# Shaping a nanobody against the strands of HicA

An exposed set of β-strands poses an awkward chemical problem: a binder must cover nonpolar side chains while leaving their polar neighbours with water or hydrogen-bond partners. The site on the HicA protein of Syntrophobacter fumaroxidans was such a surface, with phenylalanine and valines lying near glutamine and a loop aspartate. The binder was a 119-residue nanobody. All structures and outcomes here were model-based predictions, untested by experiment.

Target sequence: MDGCTMNEEEGLDPAQRRTLYEILENSFRAKSGWDKVEGLFRALGAGFADNGDSRIQVFLNDVVAVFHRPYTQKEIHKGALMSVKRFLIQAGVAKPGE

Starting nanobody: QVKLQESGGGLVQPGGSLRLSCASSVPTSSIFLMGWYRQAPGKQRELVAGIFRSGRPYYADSVKGRFTISRDDAKNTVFLQMNSLTTEDTAVYYCNAVLKRGGTYNSYWGQGTQVTVSS

Predicted complex (target, then binder):
């Protein structure tokens, strides 16, 4: 059963690997995009703390960022995606296969 | 319940310095992440600096090189040394502590201390 043995970074499924690649290349566009980003964060091993509203603190590899979780599950605005990309880079997350 | 008490805010001229303190009711050596957020009028609260349990600091890009965070576990206190202040640093500064309990993270906040940078 190759492919069932995973560590935290290698725990990404093919769709999550694509999502990561697209975020890092500035090409990610999807409805319900925050759900995909949050799922990616969880698969990478990120921790989450609720700030008592729509804001969440996200922790990965001694890096922290704050994001606003949209209620409508609409496409993520470009500004928020840049913040996600910046966070992943600061946390040392590489493009898939690197 | 975690209690956080900020001090050290005040009025300062541009180019000046301030040192903020945050005393914790629990051992700072056991806090997952402790640090500072700030909120200017009409703006969202933003992360300024933090120090992880490991001792590794984190800084927002806007304060790197000007602010230094440190932790004194003997006093259960975190400090933020703020140098080369500008009017853009004017805000209420909030101490934040994040505790990890069994895979769950809980966030606690101080009451805030005002920092005003004005000539």
């Amino acid at each position: 059963m190759d492919g069932c043995t995973m560590n935290e970074e290698e725990g990404l499924d093919p769709a999550q690997r694509r999502t990561l690649y697209e975020i890092l290349e500035n090409s990610f566009r999807a409805k319900s995009g925050w759900d995909k980003v949050e799922g990616l964060f969880r698969a990478l091993g990120a921790g989450f703390a609720d700030n008592g509203d729509s804001r969440i603190q996200v922790f990965l590899n001694d890096v922290v960022a704050v994001f606003h979780r949209p209620y409508t599950q609409k496409e993520i605005h470009k500004g928020a995606l840049m913040s996600v990309k910046r966070f992943l880079i600061q946390a040392g997350v590489a493009k898939p296969g690197e | 319940q975690v209690k956080l008490q900020e001090s050290g805010g005040g009025l300062v001229q541009p180019g000046g310095s301030l040192r903020l303190s945050c005393a914790s009711s629990v051992p700072t050596s056991s806090i997952f992440l402790m640090g500072w957020y700030r909120q200017a009028p009409g703006k969202q609260r933003e992360l300024v600096a933090g120090i992880f349990r490991s001792g590794r600091p984190y800084y927002a890009d806007s304060v790197k090189g000007r602010f230094t965070i440190s932790r004194d576990d003997a006093k259960n206190t975190v400090f933020l040394q703020m140098n080369s202040l500008t009017t853009e640093d004017t805000a209420v500064y909030y101490c934040n502590a994040v505790l990890k309990r069994g895979g769950t993270y809980n966030s606690y906040w101080g009451q805030g201390t005002q920092v005003t940078v004005s000539s």

Numbering ran sequentially along each chain, without an antibody numbering scheme. Every mutation was in the nanobody, and each design was built from the running best. Initially, the binding loops CDR1 and CDR3 met target F59, CDR2 covered target D62, V63 and V64, and the framework added contacts nearby.

## Design 1: L to G at position 33, F to P at 52, S to Y at 54, R to S at 56

Relative to the starting nanobody, these mutations greatly weakened the predicted association, and no reliable complex emerged. L33 in CDR1 had covered target F59 and V64. In CDR2, F52 had covered target D62, V63 and V64, while R56 and, marginally, S54 met that aspartate. Losing so much nonpolar bulk plausibly hurt, although no mutation was isolated.

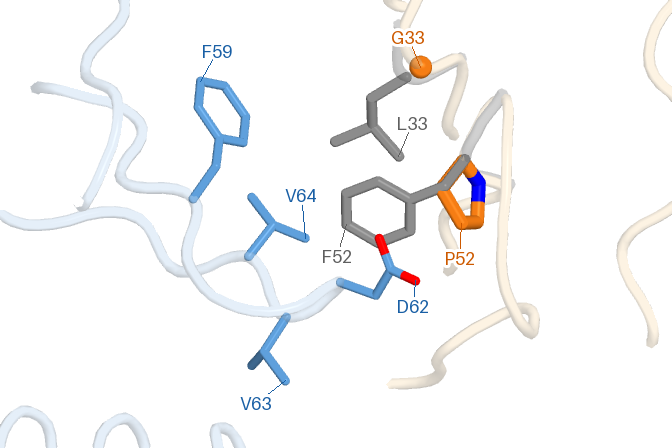
F to P at 52 and L to G at 33, overlaid on the earlier pose, with old side chains gray, new ones orange and target F59, D62, V63 and V64 blue. The close-ups each come from a single predicted structure, whose polar contacts are dashed; the text counts only contacts that most of the models share.

## Design 2: F to W at position 52, Y to M at 58, V to H at 98, Y to W at 105

This change seemed to hurt predicted binding badly, leaving the binding mode uncertain. Y58 in CDR2 had touched target V63 and V64 and hydrogen-bonded to target Q90. In CDR3, V98 had met target F59, and Y105 had lain across target G47, F48, A49 and F59. Larger rings may have crowded these surfaces.

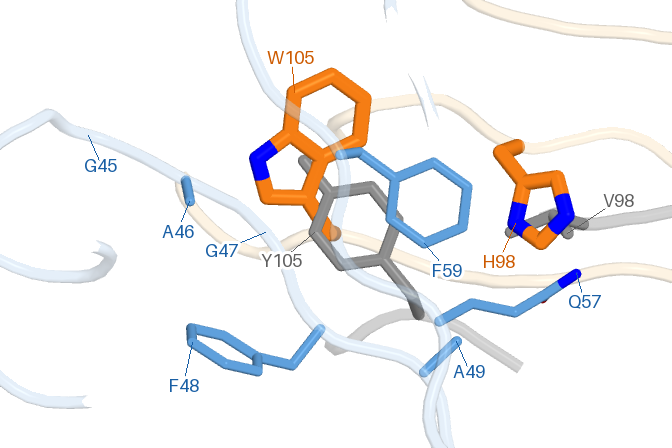
Y to W at 105 and V to H at 98, near target G47, F48, A49 and F59.

## Design 3: R to K at position 56, N to Y at 96, Y to F at 105, S to E at 107

In predicted binding, this variant was severely impaired, with no dependable placement. CDR3 residues N96 and S107 had hydrogen-bonded to target Q57, and S107 also to target N51. A bulky ring and a carboxylate may have suited this polar patch poorly, but the changes at 56 and 105 confounded that reading.

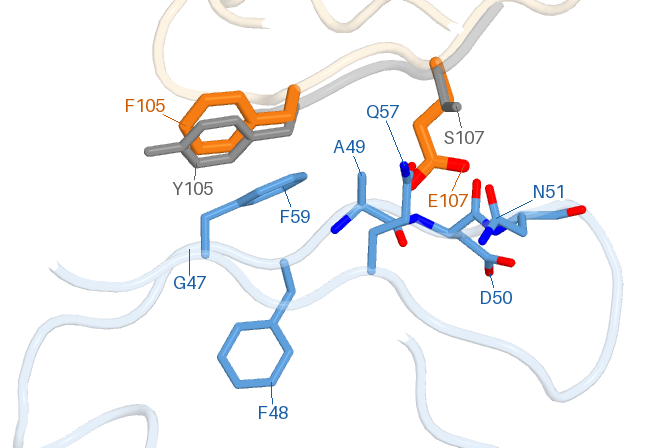
Y to F at 105 and S to E at 107, overlaid on the earlier pose near target N51, Q57 and F59.

## Design 4: L to M at position 33, R to K at 56

For this pair, predicted binding was up. M33 kept leucine's contacts with target F59 and V64. K56 still rested against target D62 and added a hydrogen bond to its backbone, while nanobody F52 now reached target F59. Either the new bond or closer nonpolar packing could have helped. Both mutations were carried forward.

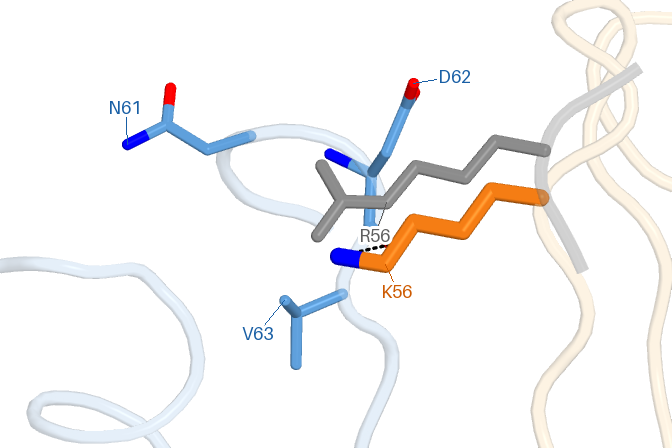
R to K at 56, beside target N61, D62 and V63.

## Design 5: Y to K at position 58, Y to I at 105

Relative to the running best, these mutations sharply weakened the predicted association, and the complex could not be modelled reliably. Y58 had covered target V64, and Y105 the target strand from G47 to A49, along with F59. Neither a charged chain nor a branched one offers a flat face, which may explain the loss.

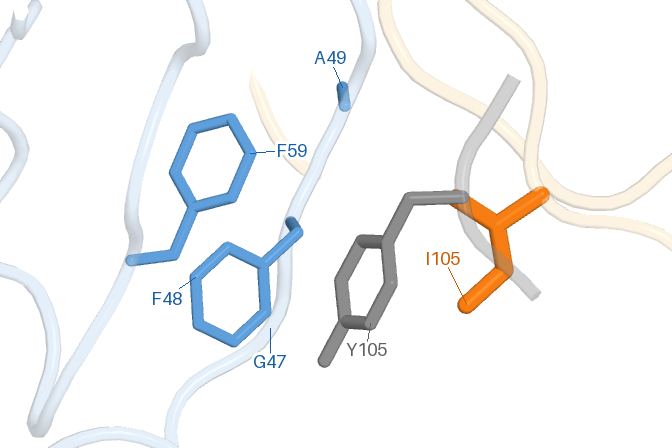
Y to I at 105, overlaid on the earlier pose near target G47, F48, A49 and F59.

## Design 6: Y to H at position 58

This change seemed to help predicted binding. Histidine kept the tyrosine's contact with target V64, so the contacts did not explain the gain. A smaller flat ring may simply have fitted better. H58 joined the running best.

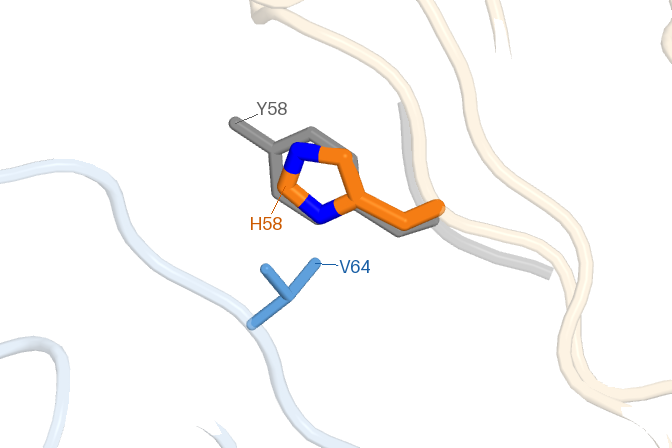
Y to H at 58, beside target V64.

## Design 7: F to Y at position 32, F to L at 52, V to I at 98, Y to T at 105

Binding of this variant was predicted to be greatly impaired, and its position on the target was unresolved. All the original side chains, including F32 in CDR1, had touched target F59. Reshaping them together, with rings lost at 52 and 105, probably disrupted the enclosure around it.

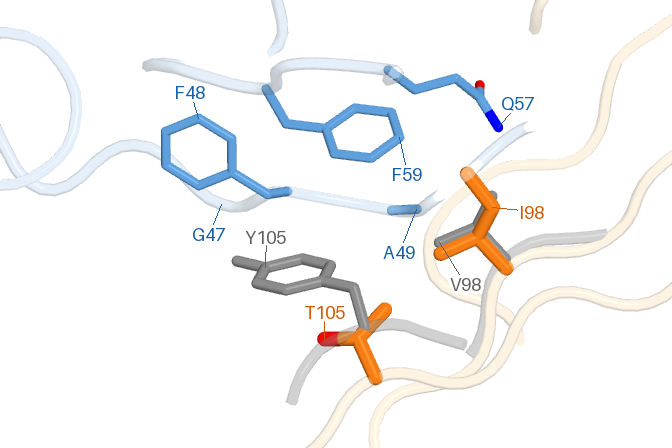
Y to T at 105 and V to I at 98, overlaid on the earlier pose near target G47, A49 and F59.

## Design 8: S to N at position 54

With this single mutation, predicted binding was far down. S54 had by now formed a hydrogen bond to target D62, and asparagine formed one too. The contacts therefore left the loss unexplained, though the CDR2 loop may have needed serine's particular size and geometry.

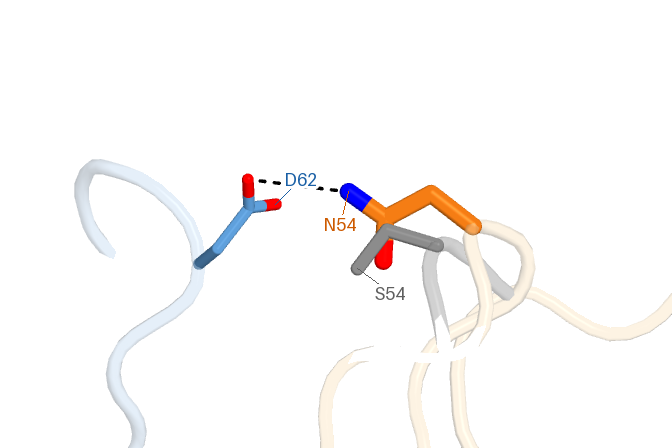
S to N at 54, beside target D62.

## Design 9: F to Y at position 52, S to T at 54

Relative to the running best, this pair greatly weakened the computed association and gave no trustworthy complex. F52 had nestled against target F59, D62, V63 and V64, with S54 bonded to D62. The additions were merely a hydroxyl and a methyl group, suggesting little spare room for at least one of them.

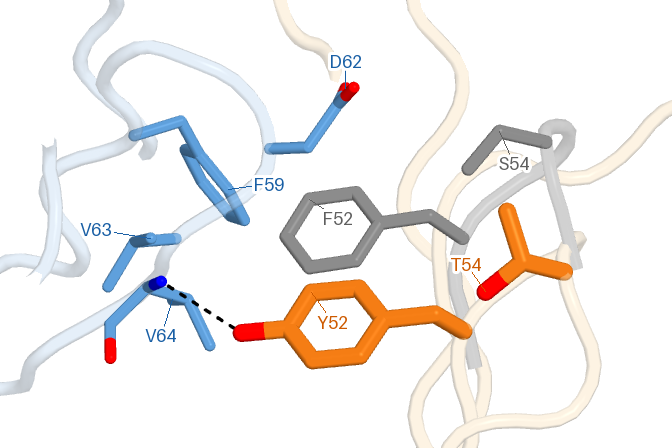
F to Y at 52 and S to T at 54, near target F59, D62, V63 and V64.

## Design 10: F to M at position 32, F to D at 52

This change seemed very damaging to predicted binding, and no convincing arrangement was found. Both rings had contacted target F59. Aspartate would put negative charge near target D62 and the valines, a likely penalty, although methionine could also have contributed.

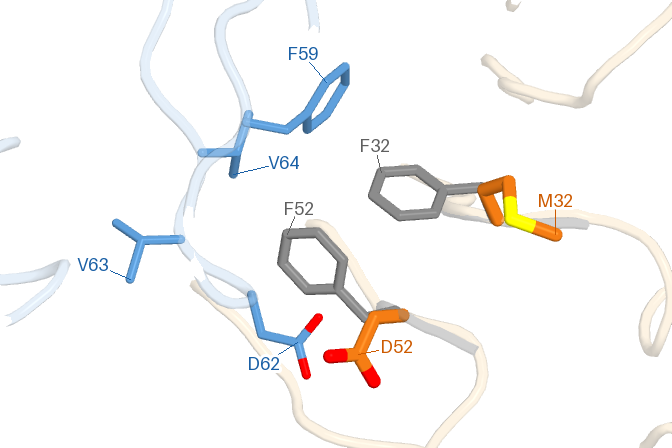
F to D at 52 and F to M at 32, overlaid on the earlier pose near target F59, D62, V63 and V64.

## Design 11: F to W at position 32

The tryptophan variant was heavily impaired in predicted binding. W32 still met target F59, but hydrogen bonds from nanobody Y37 to target N51 and from nanobody S54 to target D62 disappeared. The larger ring may have shifted the whole binder, preserving a local contact at the expense of others.

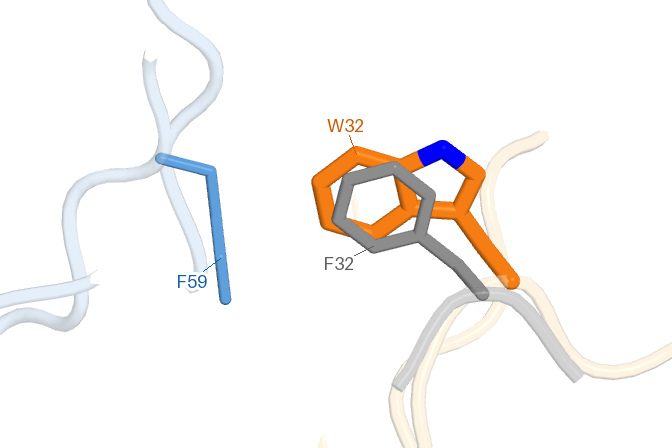
F to W at 32, beside target F59.

## Design 12: H to E at position 58, Y to W at 105

For these mutations, predicted binding was steeply down, with the docking uncertain. Glutamate replaced the ring covering target V64, and tryptophan enlarged the one spanning target G47 to A49 and F59. Charge against a valine or crowding along the strand could each have been responsible.

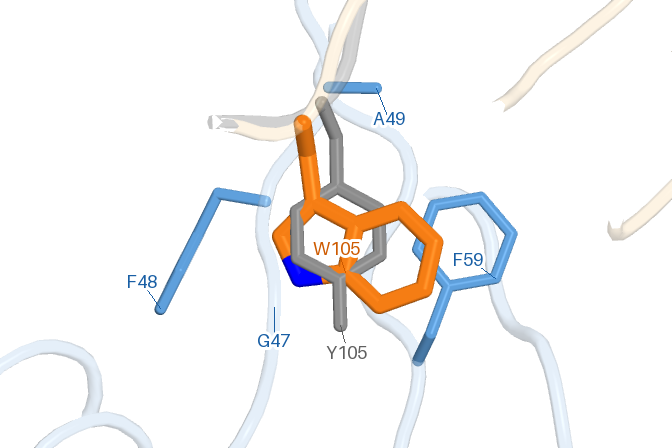
Y to W at 105, near target G47, F48, A49 and F59.

## Design 13: M to F at position 33, R to Q at 53, K to R at 56, K to R at 100

Relative to the running best, these mutations strengthened the predicted association. F33 retained methionine's contacts with target F59 and V64. Restoring R56 kept contact with target D62 but gave up the backbone hydrogen bond. Positions 53 in CDR2 and 100 in CDR3 had no persistent target contact before or after.

Elsewhere, nanobody Q44 gained a hydrogen bond to target R55, and nanobody V98 reached target A49. A rigid ring at 33 may have filled the nonpolar patch better, but its effect was not isolated. All four mutations were carried forward.

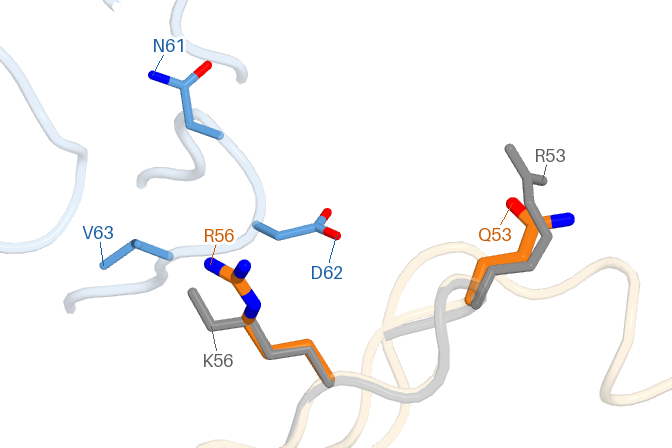
K to R at 56 and R to Q at 53, with target N61, D62 and V63.

## Design 14: F to K at position 32, S to G at 54

This change seemed to hurt predicted binding severely. K32 abandoned target F59 and only grazed target D62, while G54, lacking a hydroxyl, lost serine's bond to that aspartate. A nearby opposite charge apparently could not compensate for the combined losses.

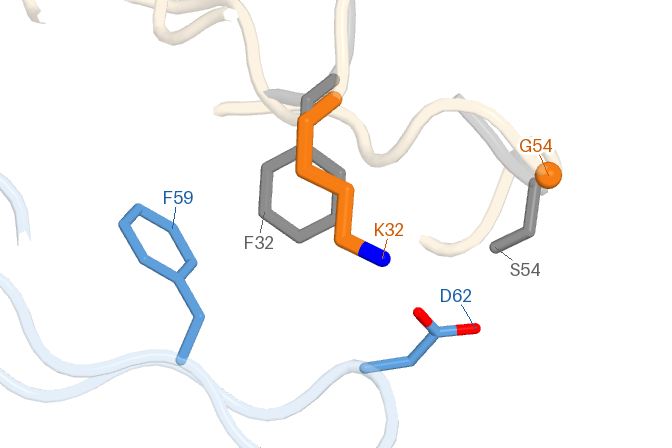
F to K at 32 and S to G at 54, near target F59 and D62.

## Design 15: S to R at position 107

In predicted binding, the arginine variant was impaired. Serine had by now only brushed the target, whereas arginine hydrogen-bonded to target N51, Q57 and the D50 backbone. Nanobody R45 also gained a backbone hydrogen bond with target R55. However, nanobody Y37 lost its packing against target Q57 and V66, and nanobody N96 lost its bond to Q57. The long side chain apparently displaced interactions worth more than those it added.

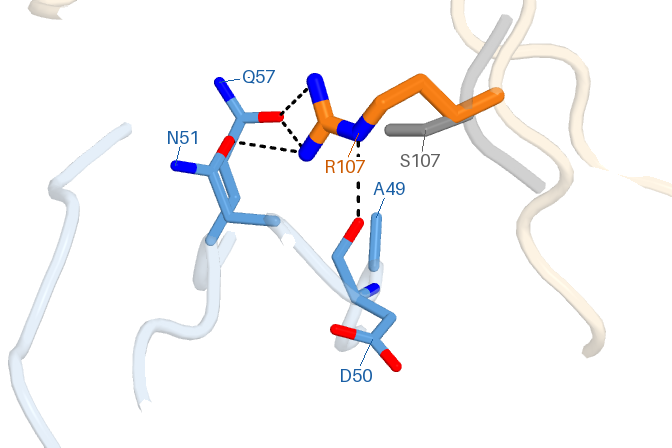
S to R at 107, near target A49, D50, N51 and Q57.

## Design 16: F to M at position 32, R to Q at 56, N to S at 96, V to Q at 98

For this combination, predicted binding was far down. M32 and Q56 still met target F59 and D62, respectively. The shorter S96 lost the bond to target Q57, and polar Q98 only skimmed target A49 and F59. Framework Y37 and Q44 also lost contacts, although R45 gained a backbone bond. The cumulative loosening probably explained the result.

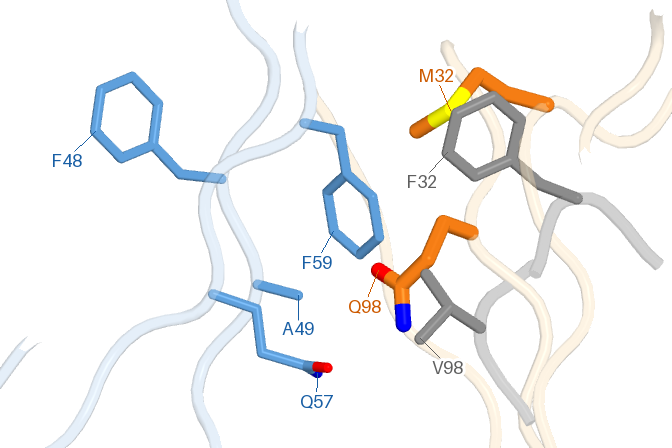
V to Q at 98 and F to M at 32, near target F48, A49, Q57 and F59.

## Design 17: F to P at position 52

Relative to the running best, proline greatly weakened the predicted association. It gave up target F59, V63 and V64 and scarcely reached D62. Nanobody L47 lost target V64, R56 lost target D62, and Y37 lost its bond to target N51, despite a new backbone bond from R45. Phenylalanine's shape appeared to support the surrounding interface, though proline may also have distorted CDR2.

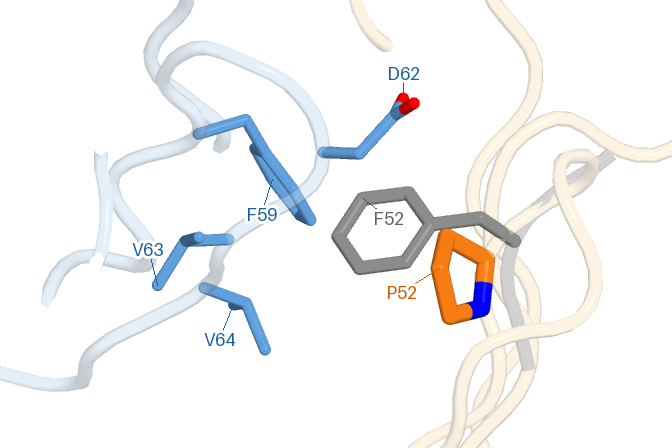
F to P at 52, near target F59, D62, V63 and V64.

## Design 18: F to W at position 32, H to V at 58

This change seemed to hurt predicted binding greatly. W32 and V58 retained contact with target F59 and V64, respectively. Framework W109 reached target G52 and framework K64 no longer lay close to the like-charged target R86, but nanobody L47 lost target V64 and V66. Since W32 had been costly alone, valine's effect remained uncertain.

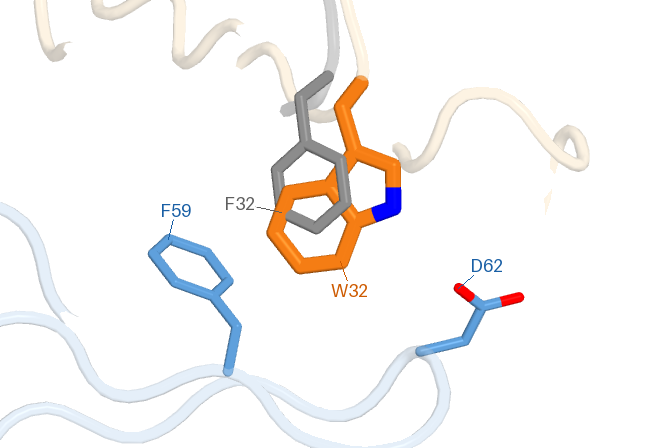
F to W at 32, near target F59 and D62.

## The resulting nanobody and the site's preferences

Design 13 was the overall best, with a confidently modelled interface and far better predicted binding than the start. Its net mutations were L to F at position 33, R to Q at 53, Y to H at 58 and K to R at 100.

Final nanobody: QVKLQESGGGLVQPGGSLRLSCASSVPTSSIFFMGWYRQAPGKQRELVAGIFQSGRPHYADSVKGRFTISRDDAKNTVFLQMNSLTTEDTAVYYCNAVLRRGGTYNSYWGQGTQVTVSS

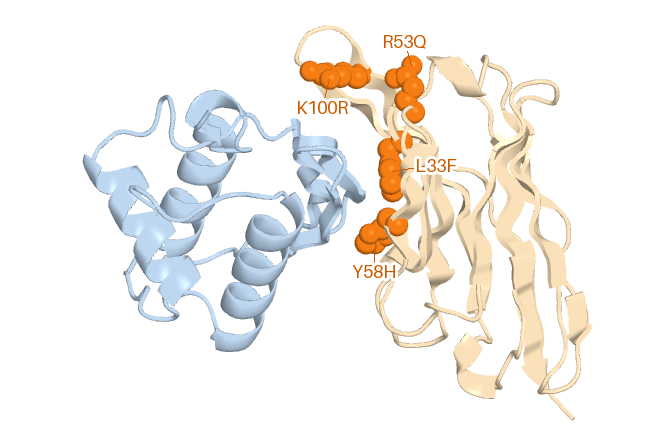
The whole final complex, with the target pale blue, the nanobody pale orange and side chains differing from the start as orange spheres.

The predictions favored a closely fitted nonpolar cluster around target F59 and V64: nanobody F32, F33, F52 and V98, flanked by the compact H58 ring and framework L47. Y105 lay along the neighbouring target strand, and no design replacing it improved, although it was never mutated alone.

Around that cluster, the predictions favored serine at 54 and arginine or lysine at 56 facing target D62, N96 and framework Y37 bonding to target Q57, and a small residue at 107. Framework Q44 bonded to target R55, and framework D61 formed a salt bridge with target R86.

The clearest predicted changes to avoid were tryptophan at 32, proline at 52, asparagine at 54 and arginine at 107. Charges in place of the contacting rings also fared poorly, though only in combinations. Overall, the predictions favored side chains that fitted without disturbing their neighbours' contacts.